# Shaping a minibinder against TolB

The starting design was a 66-residue minibinder that lay against the translocation protein TolB from Enterobacterales, pairing its first strand with a target strand and resting two helices on the neighboring surface. All structures and binding outcomes described here came from computation, not experiment.

Target sequence: MKTHAEGESCTHEFWVPDGSALMYVSYMKGRQQRHICRFDPQSGSDEVLMEMPACSHLMSNHDGSLLVGDGSGTPVDVQDAQGYSIQNDPWLYVFDAKRRRQARLAAHNSSWRVLDGDRQVTHPHPSFTPDDRQVLFTSDVEGKPALYLAELPEQLFD

Starting design: RVFKIEFSDDDEDLMYQLQRMQQDYHEYFKSKDPGDKSPAGLKANKRLRAFLAKVLERGHNLRERD

The two are predicted to dock like this:
Amino acid sequence: MKTHAEGESCTHEFWVPDGSALMYVSYMKGRQQRHICRFDPQSGSDEVLMEMPACSHLMSNHDGSLLVGDGSGTPVDVQDAQGYSIQNDPWLYVFDAKRRRQARLAAHNSSWRVLDGDRQVTHPHPSFTPDDRQVLFTSDVEGKPALYLAELPEQLFD
Amino acid sequence: RVFKIEFSDDDEDLMYQLQRMQQDYHEYFKSKDPGDKSPAGLKANKRLRAFLAKVLERGHNLRERD
Repeated sequence: MKTHAEGESCTHEFWVPDGSALMYVSYMKGRQQRHICRFDPQSGSDEVLMEMPACSHLMSNHDGSLLVGDGSGTPVDVQDAQGYSIQNDPWLYVFDAKRRRQARLAAHNSSWRVLDGDRQVTHPHPSFTPDDRQVLFTSDVEGKPALYLAELPEQLFD
Repeated sequence: RVFKIEFSDDDEDLMYQLQRMQQDYHEYFKSKDPGDKSPAGLKANKRLRAFLAKVLERGHNLRERD
């Protein structure tokens, strides 16, 4: 069972599709810095894998070797306690948590606007396709929410 | 490269159904307890990935954006 540190928030939990562990995002309340974390319920192991940008959503490929997250398109400048802006990030990011690498995959350019009371319909919510070769996401960049696929390049990281 | 997925009129709400599944899955956290609902969370993830496969099979006329 995971024990939370005082002031710690954990969010965006998901099972790695192969069932090996839960992964999630953690941050200290009031801080923008996010961390990718892994919890193995069989062993009880719970570890921070790497720092990451303030992505809103997170998901992994089949075995958890790669992750994808979406930068927030929030239209209002919001700063953390250290004065860093946390908005207007149009990028999808990919992560290799074992080697602690990240890269920008593609721009989602979604507006994050609320449509008919629905706050989520413009959020990209990136996911790997079942073959792990592409990332599916939502964007309203062309005027209304639609689904897009971004290809993973052969050389994802430098 | 980024490609837009297009759907026939009969399939237009598949995007919203996928987002709904992602949102519902997004709220799952407390299944880290031993003997808890951890198998249910994994089953939900498998359903999400199976639905993604359905969306890709039903989508067509992929068009390069930009």

At the binder's N terminus, Arg1, Phe3 and Ile5 made backbone hydrogen bonds with target Glu151, Leu149 and Leu147, respectively. Helix 1 ran from target Pro145 past Val121 and His125 toward the loop containing Glu13, Phe14 and Trp15. Helix 2 returned past target Trp15 and Pro17 to Leu136 and Leu149. In the binder's second strand, Arg63 formed a salt bridge with target Glu142.

## The paired strand and the helix faces

The first variant combined F3A with L52V and was predicted to be neutral, so the starting design was kept. In strand 1, Ala3 preserved the backbone bond to target Leu149 but lost the packing against Glu151. In helix 2, the shorter Val52 reached target Leu136 but no longer Ser127. The lost contacts appeared dispensable, and the strand pairing did not require an aromatic ring.

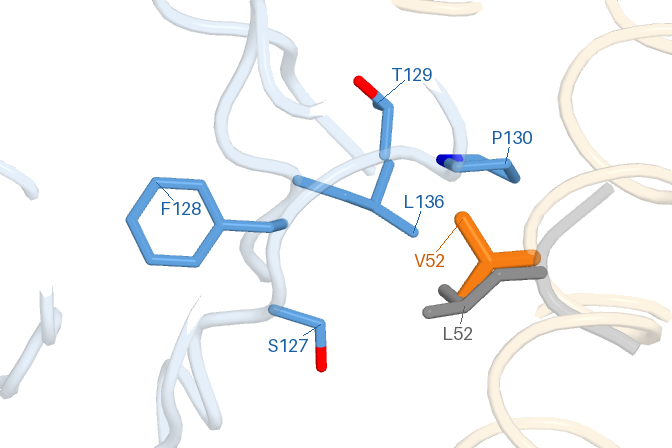
L52V near target Ser127 and Leu136, with the old side chain gray, the new one orange and target residues blue. In every panel, a dashed line is a polar contact in that particular model; the text follows the consensus of the predictions, so the two can differ.

With F29M, in helix 1, computed binding went up. The phenylalanine had rested against target Glu13 alone, whereas methionine also reached Phe14 and Trp15. A flexible, nonpolar side chain probably followed the contour of this loop better than a rigid ring. The variant became the best design so far, and Met29 was carried forward.

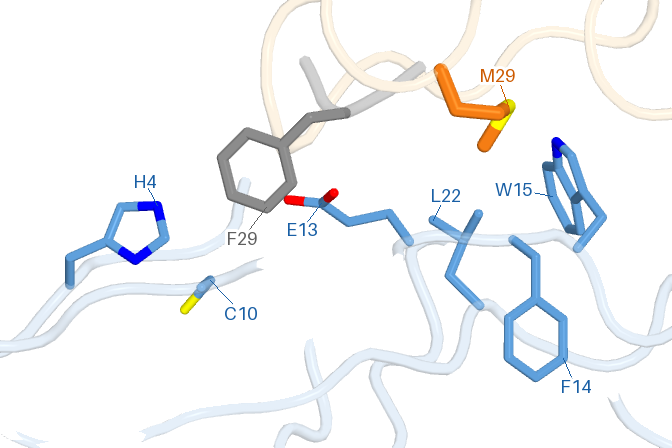
F29M beside target Glu13, Phe14 and Trp15.

The helix 2 mutation L56Y weakened the modelled interaction and was discarded. Leucine had fitted against target Thr129, Leu136 and Leu149. Tyrosine added contact with target Pro130 and a hydrogen bond to Gln134, but lost Leu136. The new polar bond may have been poor compensation for leucine's fit among nonpolar side chains.

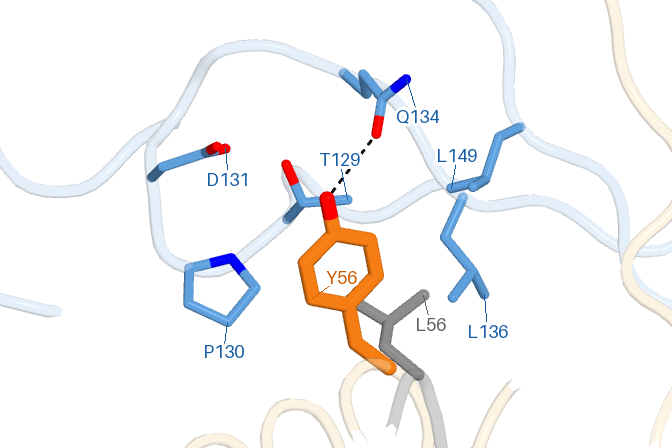
L56Y among target Thr129, Pro130, Gln134, Leu136 and Leu149.

Together, M15R, P34E and L42K left computed binding about level and were not retained. Each new side chain kept its predecessor's target partners: Pro145, Ala146 and Leu147 for Arg15, Lys2 for Glu34, and Trp15 and Gly19 for Lys42. Long charged residues have hydrocarbon stems, which plausibly supplied similar packing.

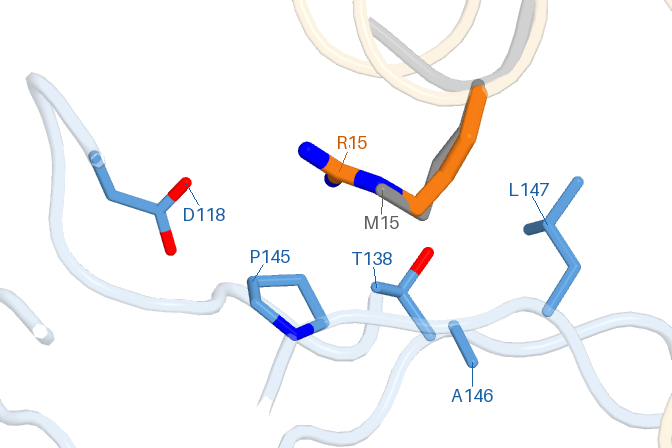
M15R beside target Pro145, Ala146 and Leu147.

## The loop between the helices

G35W was predicted to be deleterious, and glycine stayed. This loop residue had only grazed the target, while tryptophan spread over a patch including target Lys2, Glu13, Leu22, Tyr24 and Phe39. Farther away, however, binder Met15 lost target Pro145 and Ala146, and binder Tyr16 lost Val121. The added bulk, or the loss of glycine's backbone freedom, may have shifted helix 1.

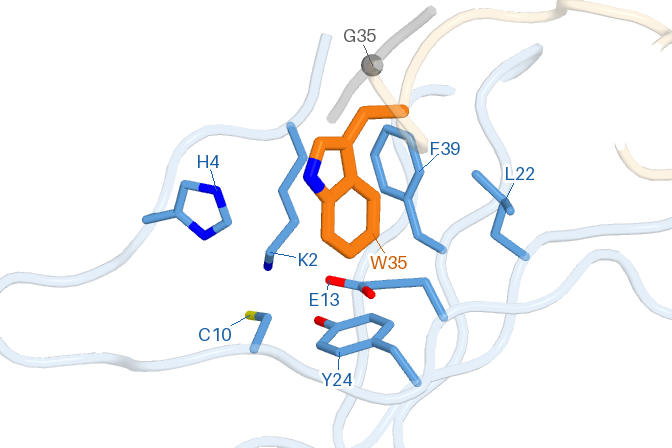
G35W with target Lys2, Glu13, Leu22, Tyr24 and Phe39.

A variant carrying Q23M and K37Q ranked alongside the best design so far and did not replace it. In helix 1, Met23 lay against target Gln120 as glutamine had. In the loop, Gln37 kept target Trp15 but let go of Leu22, suggesting that neither that contact nor the lysine's charge was essential.

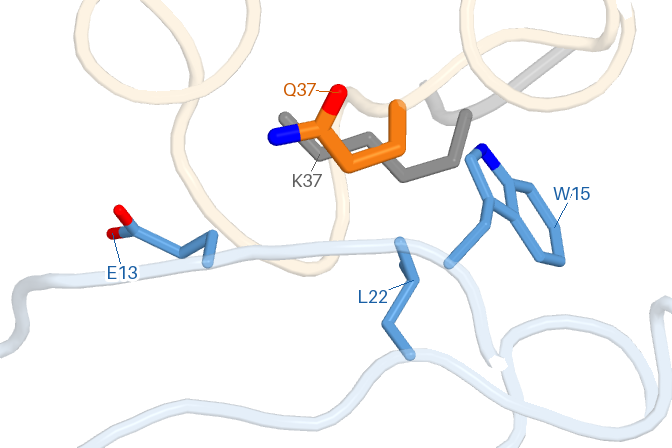
K37Q near target Glu13, Trp15 and Leu22.

## The helices and the C-terminal segment

Pairing Y25I with R65M made little difference to the modelled interface, and neither was kept. Ile25, in helix 1, still met target Phe14 and Met59 but lacked the hydroxyl for tyrosine's hydrogen bond to the Trp15 backbone. Near the C terminus, Met65 retained target Tyr148 and added Glu142. A new bond from binder His26 to the backbone of target Glu13 may have helped offset the loss.

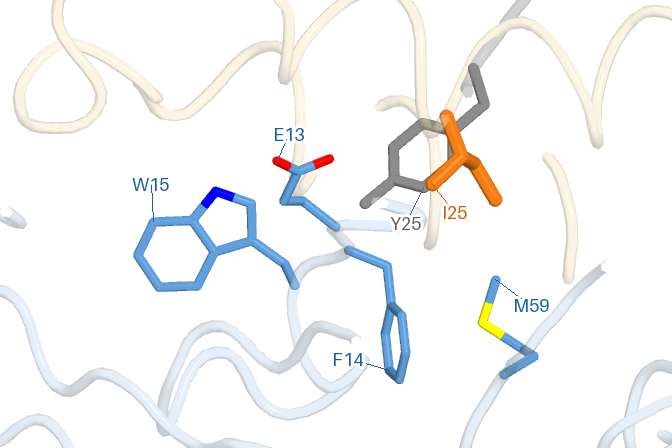
Y25I beside target Phe14, Trp15 and Met59.

When G41W, L52F and L62V were introduced together, computed binding went down sharply, and the variant was dropped. In helix 2, Trp41 pressed against target Trp15, Pro17 and Gly19, where glycine had made almost no contact, and Phe52 added target Thr129 to Pro130 and Leu136. In strand 2, Val62 lost a marginal contact with target Leu149. Meanwhile, binder Tyr25 lost its hold on target Phe14 and Trp15, and binder Leu42 also parted from Trp15. Crowding along helix 2 was a plausible cause, although no single mutation could be blamed.

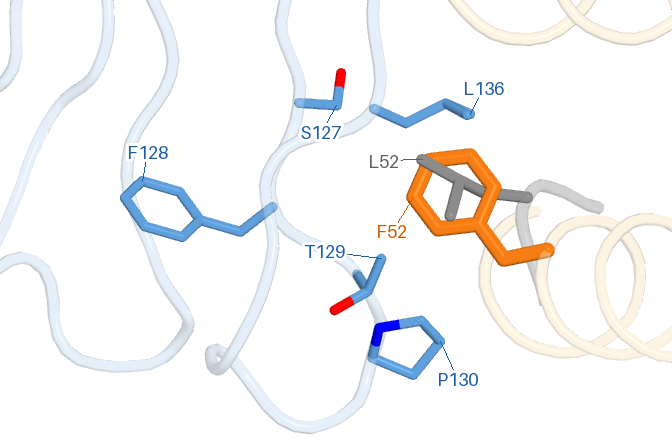
L52F near target Thr129, Pro130 and Leu136.

M15F, in helix 1, was predicted to be neutral and was set aside. The ring kept methionine's contacts with target Pro145, Ala146 and Leu147 and added Thr138, while binder Gln19 lost its hydrogen bond to that threonine. Since arginine had also been tolerated, this site seemed to accept long or large side chains of quite different chemistry.

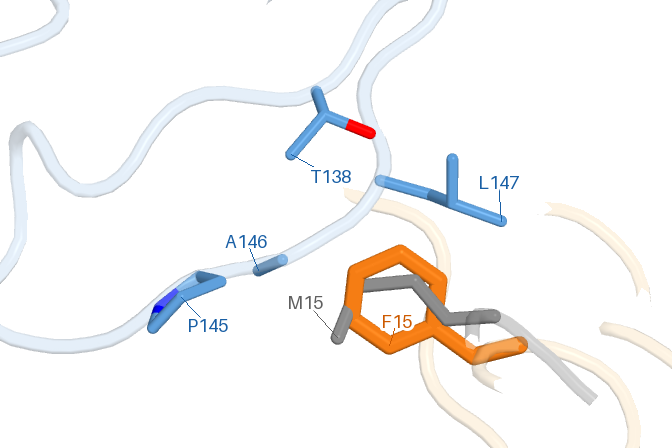
M15F with target Thr138, Pro145, Ala146 and Leu147.

With H26D and N45H, the modelled interface improved. In helix 2, His45 preserved asparagine's hydrogen bond to the backbone of target Trp15, while its packing moved from Trp15 to Pro17 and Met59. In helix 1, Asp26 gave up histidine's contact with target His12 and only skirted His57 and His125. The backbone of binder Ser38 also gained a hydrogen bond to target Trp15. An imidazole at position 45 could offer both a polar bond and a flat packing surface, but its contribution was not separated from that of Asp26. Both mutations entered the best design so far.

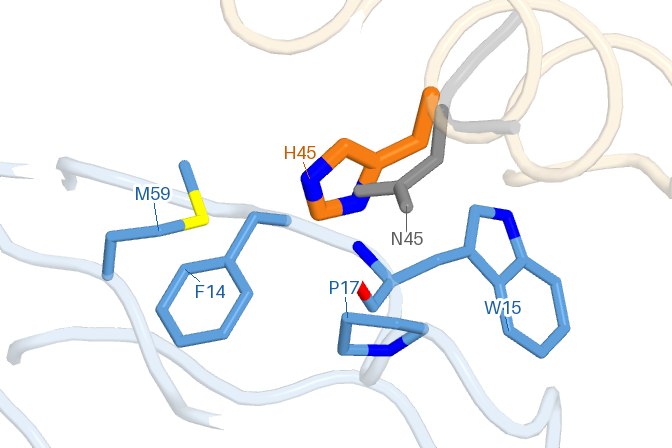
N45H among target Phe14, Trp15, Pro17 and Met59.

D36E and R63Y together scarcely moved computed binding and were not adopted. Neither Glu36 in the loop nor Tyr63 in strand 2 made lasting contact with the target, so Arg63's salt bridge to target Glu142 disappeared. New bridges from binder Lys4 to target Glu142 and from binder Arg1 to target Glu151 may have compensated.

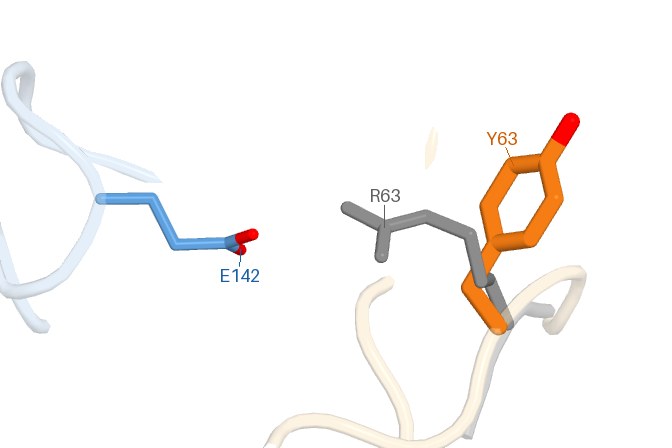
R63Y and target Glu142.

The combination of K30R, D36E and L42Q ranked about the same, leaving the best design so far unchanged. Binder Arg30, like the lysine before it, only brushed target Glu13, and binder Glu36 lost aspartate's faint contact with target Met1. In helix 2, Gln42 held target Trp15 but not Gly19. As with lysine earlier, a polar residue with a hydrocarbon stem seemed adequate here.

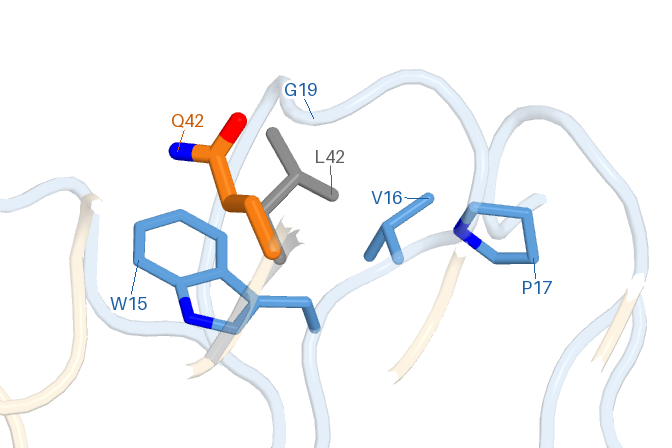
L42Q beside target Trp15, Pro17 and Gly19.

## The N-terminal strand and helix 1

The next variant carried R1M, K4E and Q19A, and the modelled interaction got stronger. Binder Met1 kept the backbone bond to target Glu151. Binder Glu4 retained lysine's packing against target Tyr148 and added Ala146, although it brought a negative charge close to Glu142. In helix 1, Ala19 surrendered glutamine's hydrogen bonds to target Thr138 and the Val121 backbone.

These contacts did not readily explain the gain. Binder Leu18 newly met target Leu147, and binder Leu56 met Pro130, so the helices may have settled more favorably. All three mutations were carried forward, with their individual effects unresolved.

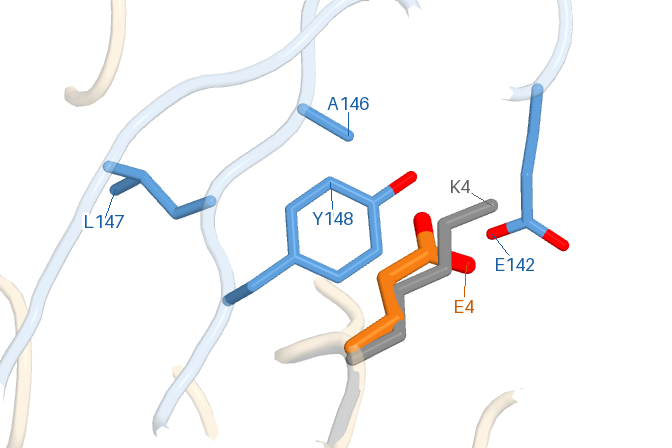
K4E near target Glu142, Ala146 and Tyr148.

## The connecting loop and its flanks

K32N with P39K was predicted to be neutral and was not kept. Binder positions 32, in the loop, and 39, at the start of helix 2, had no persistent target partner before or after mutation, which probably explained the indifference.

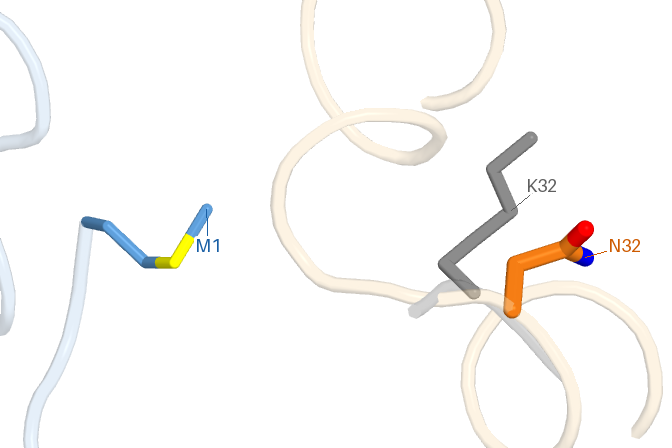
K32N and target Met1.

After K37F and K46W, computed binding stayed about where it was, and both lysines were retained. In the loop, Phe37 extended lysine's contact with target Leu22 to Phe39 and Pro41. In helix 2, Trp46 donated a hydrogen bond to the backbone of target Pro17, which lysine had hardly reached. The added contacts brought no evident benefit, perhaps because they lay at the rim of the interface.

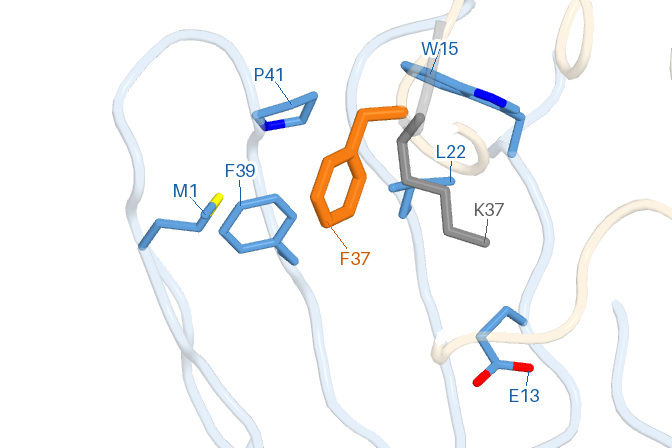
K37F with target Leu22, Phe39 and Pro41.

A variant combining Q23A, P34W and S38A ranked level with the best design so far and did not displace it. Ala23 in helix 1 still touched target Gln120. In the loop, Trp34 covered target Lys2, Glu13, Leu22, Tyr24 and Phe39, where proline had only grazed Lys2. Binder Ala38 turned a glancing contact with target Trp15 into packing and a hydrogen bond from its own backbone. As at position 35, covering this patch with tryptophan came with no predicted gain.

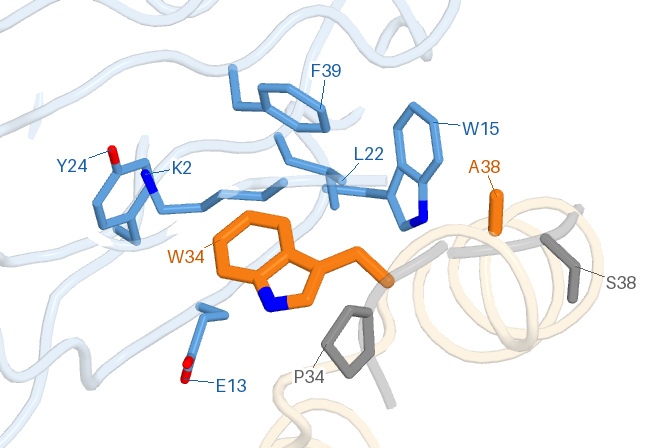
P34W and S38A near target Lys2, Trp15, Tyr24 and Phe39, with the old binder superimposed on the new pose.

## The interface as a whole

The best design overall contained R1M, K4E, Q19A, H26D, F29M and N45H. It ranked far better than the starting design, and its interface was predicted with confidence.

Final design: MVFEIEFSDDDEDLMYQLARMQQDYDEYMKSKDPGDKSPAGLKAHKRLRAFLAKVLERGHNLRERD

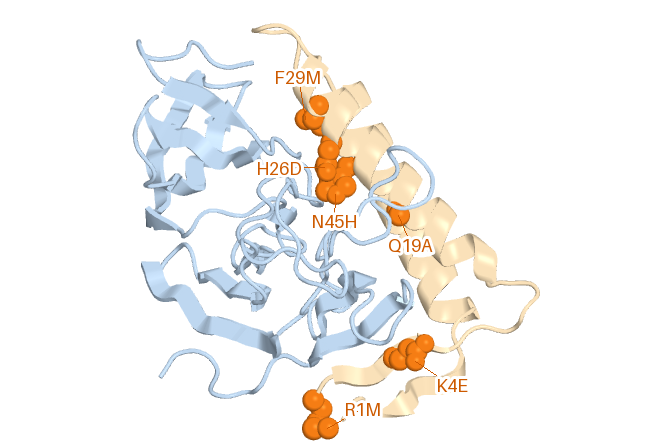
The final complex, with the target pale blue, the binder pale orange and side chains that differ from the start shown as orange spheres.

The predictions favored a binder whose first five residues paired with the target strand from Leu147 to Glu151. Side chains at binder positions 1, 3 and 4 could vary, while nonpolar Val2, Ile5, Phe7 and Leu18 packed around that strand. These four were never mutated, nor was binder Gln22, which hydrogen-bonded to target His125 and Ser127, so their importance was inferred from structure alone.

Against the target loop from Glu13 to Pro17, the clearest preference was for flexible methionine over phenylalanine at binder position 29. Histidine at 45, offering both packing and a bond to the target backbone, was favored together with aspartate at 26. Elsewhere, a small alanine at 19 was favored in company with binder Met1 and Glu4. Aliphatic residues suited the surface around target Leu136 and Leu149: leucine or valine at binder position 52, and leucine at 56. Binder positions 15 and 42 tolerated varied side chains long enough to pack.

The predictions disfavored tyrosine at binder position 56, tryptophan in place of Gly35 and, most strongly, bulky residues at 41 and 52 combined with valine at 62. On the whole, they favored side chains that fitted the existing interface over large aromatic ones that made new contacts while established ones were lost.